Student: What surface does the binder cover on our target, 30S ribosomal protein S9 from the Parcubacteria group?

Tutor: A patch made of short helical stretches, the end of a strand and neighboring loops, one of them rich in glycine. Every structure and outcome we discuss is computed, not measured.

Student: The target sequence is: MPRAKAKTPKKKKVEEKKEPLAPARYIEAVGRRKTAVARVRLYPGSAGVSVNERTIETYFPWLTLQETALAPLKRAAQDAKYKITAKISGGGIRAQAEALRLGISRALVKERAELRPVLKKLDFLK

The starting design, a 73-residue minibinder, is: QNELDRKLEDVYEKYFHYFDKKTTEVQEILYHIVKKGRFSKKDIRRLKKLKKKMPKEIQEMIEEVIKVLKEFQ

Predicted complex (target, then binder):
């Protein structure tokens, strides 16, 4: 049900927020590398990447780490916009970037099953 | 520059588990130094000022970062 121009703030029952009318939909997946674990949420139609509540550039200052983590988006899903939020723990910083790569890849496959062969060939599902 | 970058990465690897919302500005300073490949005395002054507000482990990290930066002045 679209919300017309009713300007009065209103209370919602489920997952209520003061921002959008409905909670943003996301696809959740987990990637692992060594002891690193990345819990990834993929939001189609939005943009931006955060890791542990920081921008990816702040969390992974080295460009090679940023490129490792975001390779699935750049190599397999440039045709669409995706927002990524991730909570990552464990392992070293490089293992965390690889765990994030796997988590993003798995979320992409859940959203778009046709990406599985491409991501598998690139070794981003390992 | 590659040596500065490597030494900063070694310090970052040692301490990154302690980062949270309070440490964002420190992380941003490091990001910009790494991105530019250079730094100034202003960066060191900013780090010293921020150090006073940080938990013990991040204070130690900042001290190590400053030591590395001064090595390359």

Mutations are always in the binder, and each mutant is compared with the incumbent, the best design so far. What does Glu9Pro/Glu13Tyr do in the first helix?

Tutor: The starting design has no reliable pose, so neither glutamate has known partners. The predicted effect is negative, and the pose stays uncertain. Proline may disrupt the helix, but the two mutations cannot be separated.

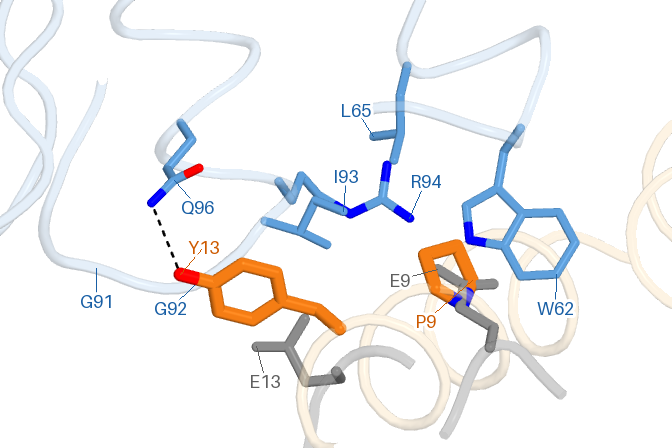
Glu9Pro/Glu13Tyr near target Trp62, Ile93 and Arg94, with old side chains gray, new ones orange and target residues blue. Dashes in these pictures mark polar contacts in a single prediction; the text counts only contacts that most of the models share.

Student: And Glu9Met/Tyr31His, one in each of the first two helices?

Tutor: Again, the old contacts are unknown. The mutant ranks about level, so the incumbent stays. Met9 rests on target Trp62 and His31 lies against target Glu57, hydrogen-bonding to its backbone, without a net gain.

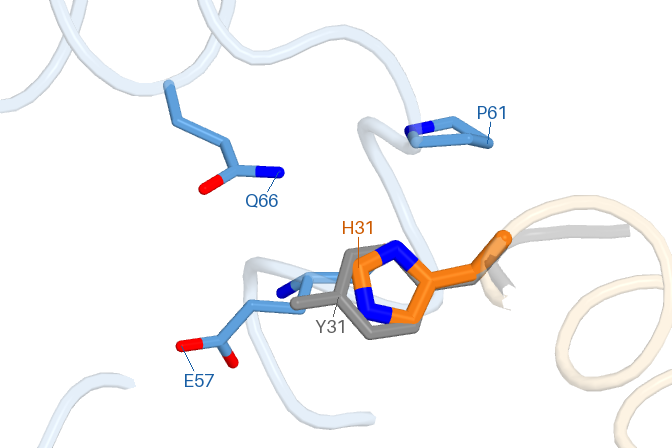
Tyr31His beside target Glu57, Pro61 and Gln66.

Student: What about Glu9Val alone?

Tutor: Glu9 still has no assignable partner. The change is computed to be unfavorable, and no dependable pose emerges. Valine's branching near the backbone may suit the helix poorly.

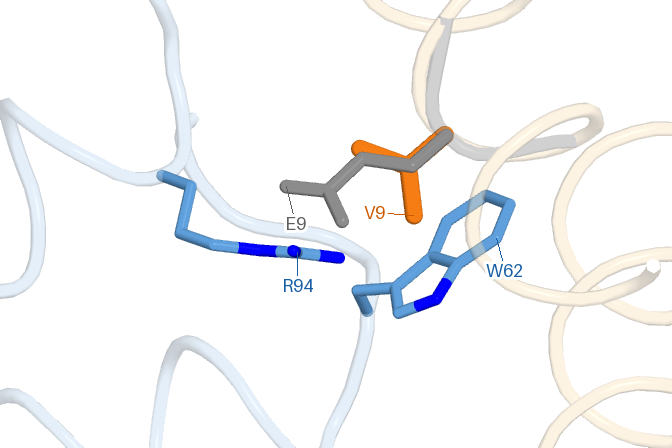
Glu9Val near target Trp62 and Arg94, with the old binder laid onto the new pose.

Student: How does Tyr12Val fare?

Tutor: Tyr12, in the first helix, cannot yet be placed against the target. This mutant ranks worse. An aromatic ring and a hydroxyl are gone, but with both poses uncertain, contacts offer no explanation.

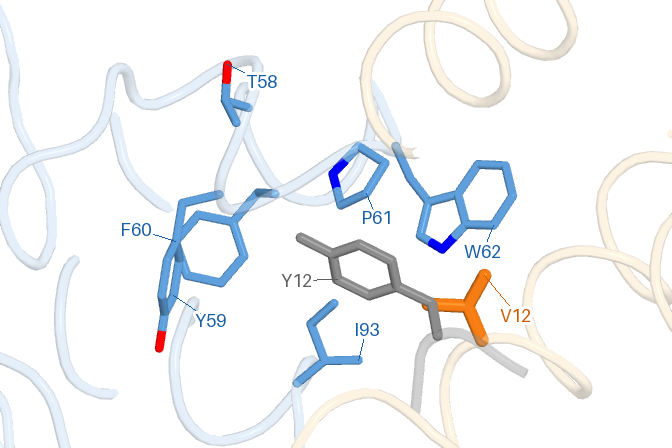
Tyr12Val near target Thr58, Tyr59, Pro61, Trp62 and Ile93.

Student: And Glu13Asp/Phe19Tyr?

Tutor: Phe19 is in the loop after the first helix, and neither old residue has established contacts. Predicted affinity falls. The pose remains unresolved, and either mutation could be responsible.

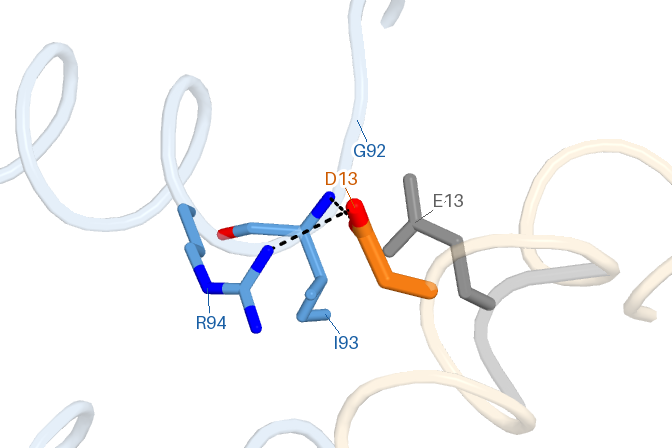
Glu13Asp near target Gly92, Ile93 and Arg94.

Student: What happens with Leu30Phe?

Tutor: Leu30 sits in the second helix, its partners likewise unknown. Predicted affinity rises sharply, and this mutant becomes the incumbent. The binder now has a credible pose, with Phe30 against target Pro61 and Trp62. A broad, flat ring probably fits those two rings better than leucine does.

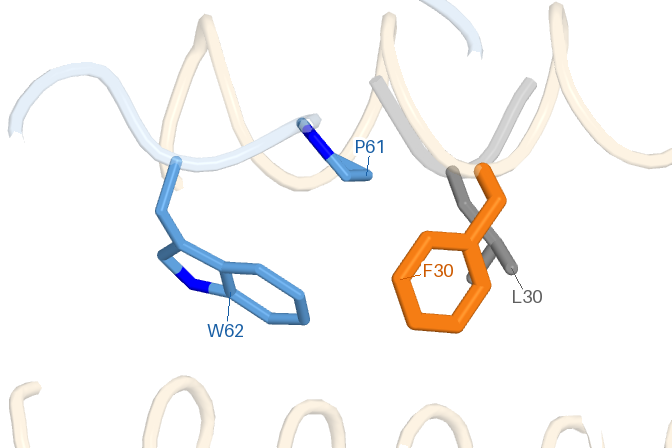
Leu30Phe beside target Pro61 and Trp62.

Student: With Phe30 in place, what does Asp20Gly do?

Tutor: Loop residue Asp20 hydrogen-bonds through its backbone to target Arg54. The mutant is inferior by the score. Gly20 keeps that bond, so the contacts don't explain it; perhaps glycine makes the loop too flexible.

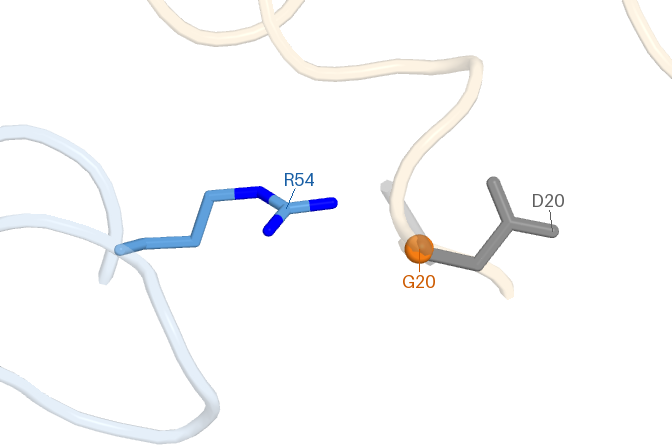
Asp20Gly beside target Arg54.

Student: Next, Tyr12Lys/Glu13Val?

Tutor: In the incumbent, Tyr12 hydrogen-bonds to the backbone of target Thr58 and Tyr59 and nestles against Pro61, Trp62 and Ile93. Glu13 bonds to the backbone of that same Ile93. The predicted effect is strongly negative, and the pose becomes unreliable. Lysine and valine probably cannot reproduce this mix of packing and polar bonds, though their shares of the loss are unknown.

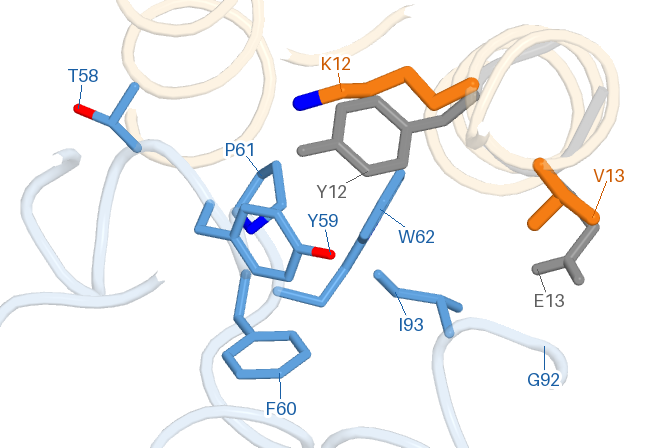
Tyr12Lys/Glu13Val laid onto the earlier design's pose, near target Thr58, Tyr59, Pro61, Trp62 and Ile93.

Student: What of Glu9Leu/Gln27Asn?

Tutor: Glu9 leans on target Trp62 and forms a salt bridge with Arg94. Gln27, in the second helix, hydrogen-bonds to target Arg54 and touches both it and Thr58. The pair ranks far worse, leaving no trustworthy pose. Leucine cannot form the salt bridge, and asparagine may be too short to reach, but neither is tested alone.

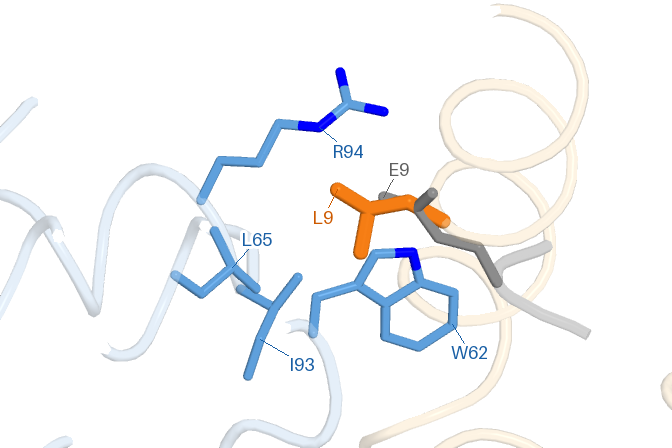
Glu9Leu near target Trp62, Leu65, Ile93 and Arg94.

Student: And Phe19Val, in the loop?

Tutor: Phe19 only grazes target Arg54. The change is computed to be highly unfavorable. Val19 has no lasting target contact, and binder Asp5 and Phe30 both lose their hold on target Trp62. Such distant losses suggest that Phe19 supports the binder's own shape.

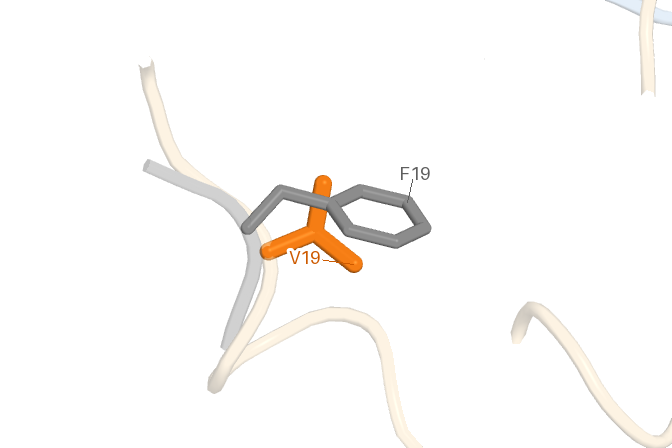
Phe19Val, with the old binder laid onto the new pose and no target residue close enough to draw.

Student: What does Glu13Leu do by itself?

Tutor: It replaces the side chain that bonds to the backbone of target Ile93. Predicted affinity drops steeply, and the binder can no longer be placed with confidence. A likely reason is that leucine offers exposed backbone no polar partner.

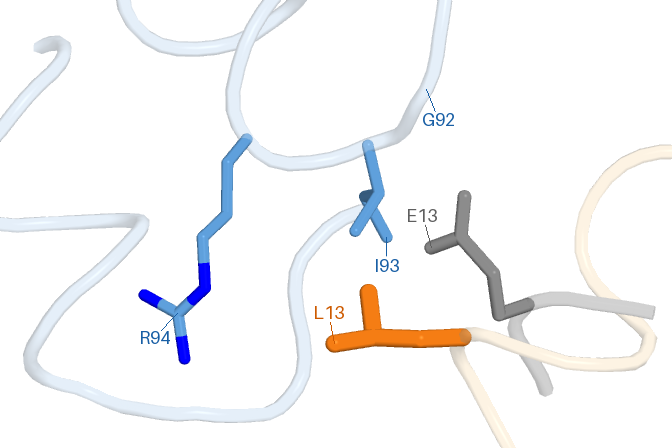
Glu13Leu near target Gly92, Ile93 and Arg94.

Student: How about His17Asn/Tyr31Ala?

Tutor: His17, late in the first helix, touches target Gly90 and hydrogen-bonds to the backbone of Gly91. Tyr31 lies on target Glu57 and Pro61. The mutant is superior by the score and becomes the incumbent. Asn17 keeps the Gly91 bond, and Ala31 still meets Pro61. Elsewhere, binder Glu13 trades its bond to target Ile93 for packing, while Gln27 and Phe30 slip off target Thr58 and Pro61, respectively. Smaller side chains may let the helices settle more comfortably, but neither mutation can take the credit alone.

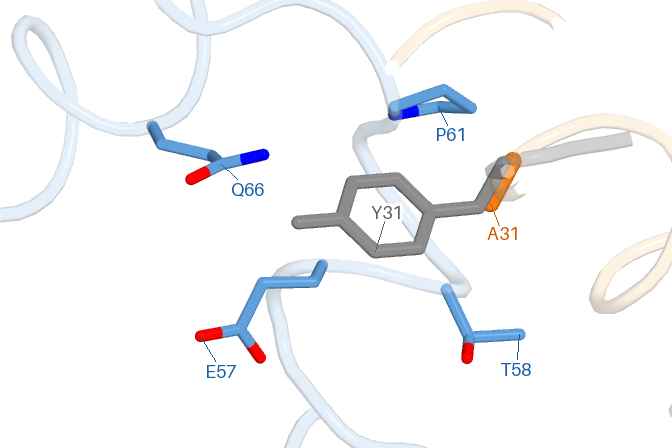
Tyr31Ala beside target Glu57, Thr58 and Pro61.

Student: Building on that, what about Asp5Gln/Phe16Ile?

Tutor: Both are in the first helix. Asp5 hydrogen-bonds to target Trp62, while Phe16 covers target Tyr59, Gly92, Ile93 and Gln96. The predicted effect is positive, so both are carried forward. Gln5 keeps the Trp62 bond, and Ile16 touches just Tyr59 and Ile93. Binder Glu13 regains its Ile93 bond and meets target Gly92, and Asn17 adds a bond to the backbone of target Gly90. Less bulk at 16 may let these neighbors approach the glycine loop, although Gln5 could also contribute.

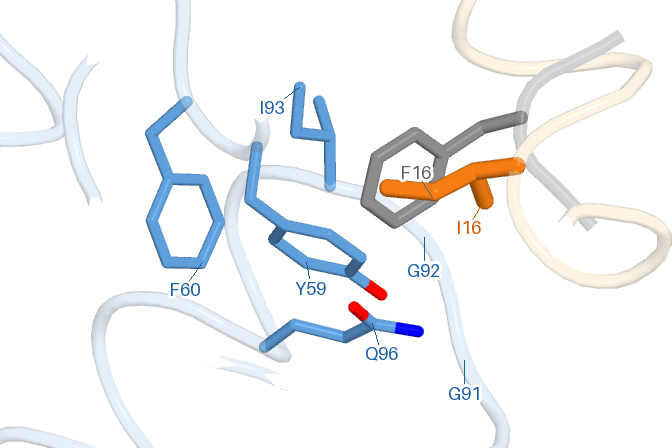
Phe16Ile among target Tyr59, Gly92, Ile93 and Gln96.

Student: And Lys21Gln/Ala31Tyr?

Tutor: Lys21, at the start of the second helix, just brushes target Arg54, and Ala31 now rests on target Thr58 and Pro61. This mutant ranks much worse. Gln21 stays marginal, while Tyr31 touches target Glu57 and Pro61, and binder Phe30 loses Pro61. Tyrosine may crowd this spot, which fits the earlier gain with alanine, but both comparisons include a second mutation.

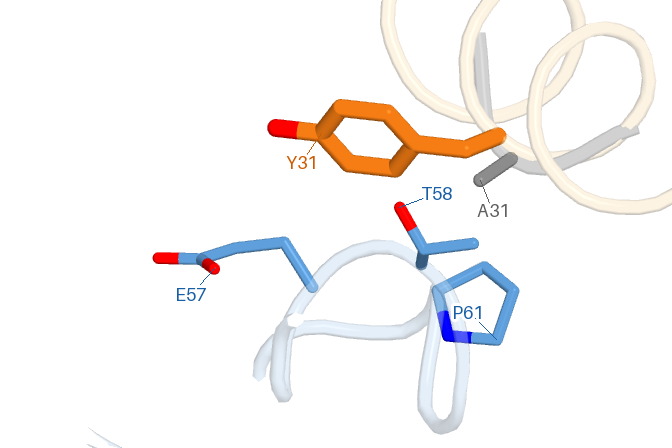
Ala31Tyr beside target Glu57, Thr58 and Pro61.

Student: What does Ile29Val do?

Tutor: Ile29, in the second helix, makes no persistent target contact. Predicted affinity is essentially unchanged, and the incumbent stays. Val29 makes none either, so losing one methyl group away from the interface appears harmless.

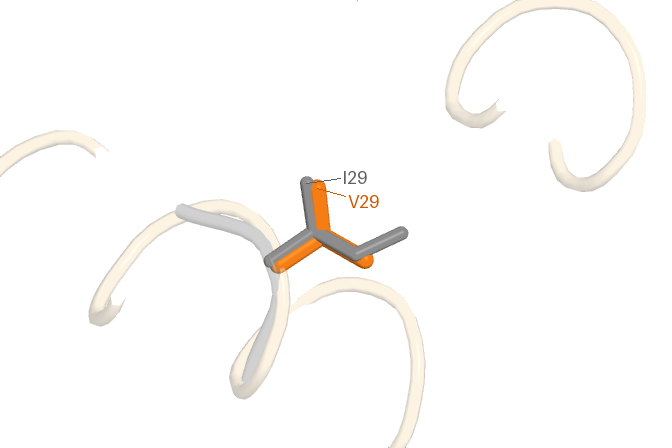
Ile29Val, with no target residue close enough to draw.

Student: And Glu9Gln?

Tutor: Glu9 still packs against target Trp62 and pairs with Arg94. The predicted effect is neutral, and Glu9 is retained. Gln9 keeps the packing without the salt bridge, and binder Glu13 again swaps its bond to target Ile93 for packing. The charge at 9 thus seems dispensable. A long side chain without early branching may matter more, as the methionine mutant also hints.

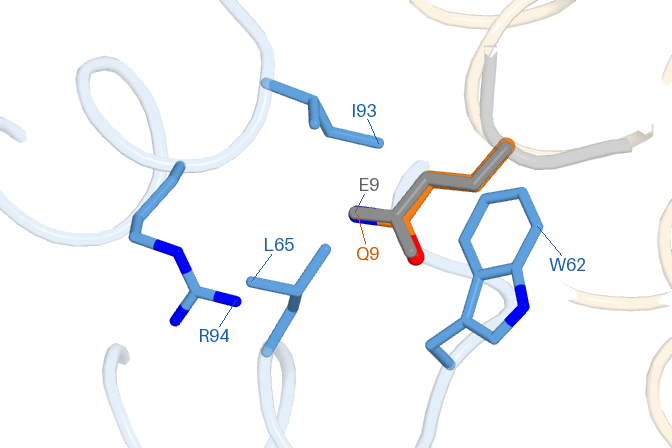
Glu9Gln near target Trp62 and Arg94.

Student: How does Glu13Leu fare in the present incumbent?

Tutor: Here Glu13 touches target Gly92 and bonds to the backbone of Ile93. The mutant is far inferior by the score. Leu13 packs against both, but binder Asn17 loses its packing on target Gly90, and Thr24 its bond to target Arg54. Other mutants lose Glu13's bond without penalty, so that bond is probably not the whole story; leucine's shape may also shift the binder.

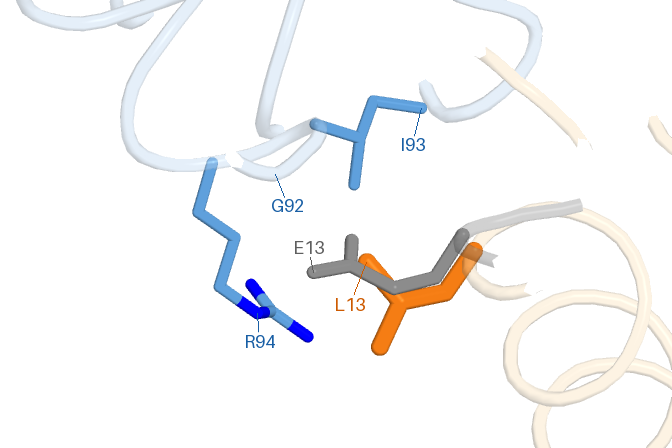
Glu13Leu beside target Gly92, Ile93 and Arg94.

Student: Which design is best overall?

Tutor: The one carrying Asp5Gln/Phe16Ile/His17Asn/Leu30Phe/Tyr31Ala. It ranks far better than the start and has a confidently predicted interface. Its sequence is: QNELQRKLEDVYEKYINYFDKKTTEVQEIFAHIVKKGRFSKKDIRRLKKLKKKMPKEIQEMIEEVIKVLKEFQ

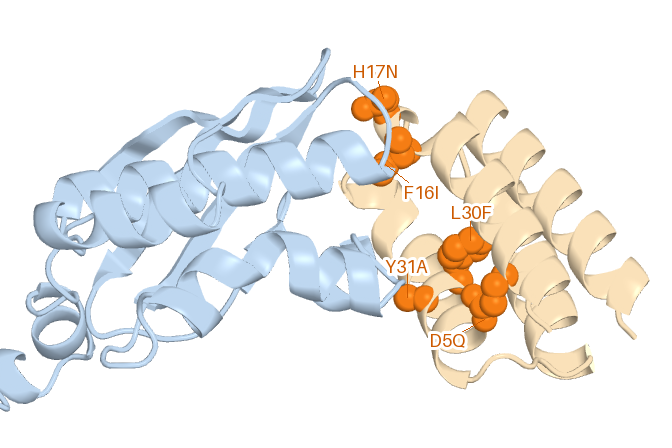
The final complex, with the target pale blue, the binder pale orange and side chains that differ from the start as orange spheres.

Student: So what does this target want from a binder?

Tutor: The predictions favor covering target Pro61 and Trp62 with nonpolar surface. Binder Phe30 is the clearest single gain, with Val34 alongside and Tyr12 supplying both a ring and hydrogen bonds to the target backbone. Binder Gln5 bonds to Trp62, and a long side chain at 9, charged or not, lies against it.

At target Gly90 through Ile93, they favor polar partners for the backbone, binder Glu13 and Asn17, beside a compact hydrophobic Ile16. Target Arg54 takes hydrogen bonds from binder Thr24, Gln27 and the backbone of Asp20. A small residue at binder position 31 seems preferable, though the evidence there, as at 5, 16 and 17, comes only from paired mutations.

They disfavor leucine at binder position 13, valine at 9 or 12, and valine at 19 or glycine at 20, where the loop seems to matter beyond what its side chains touch.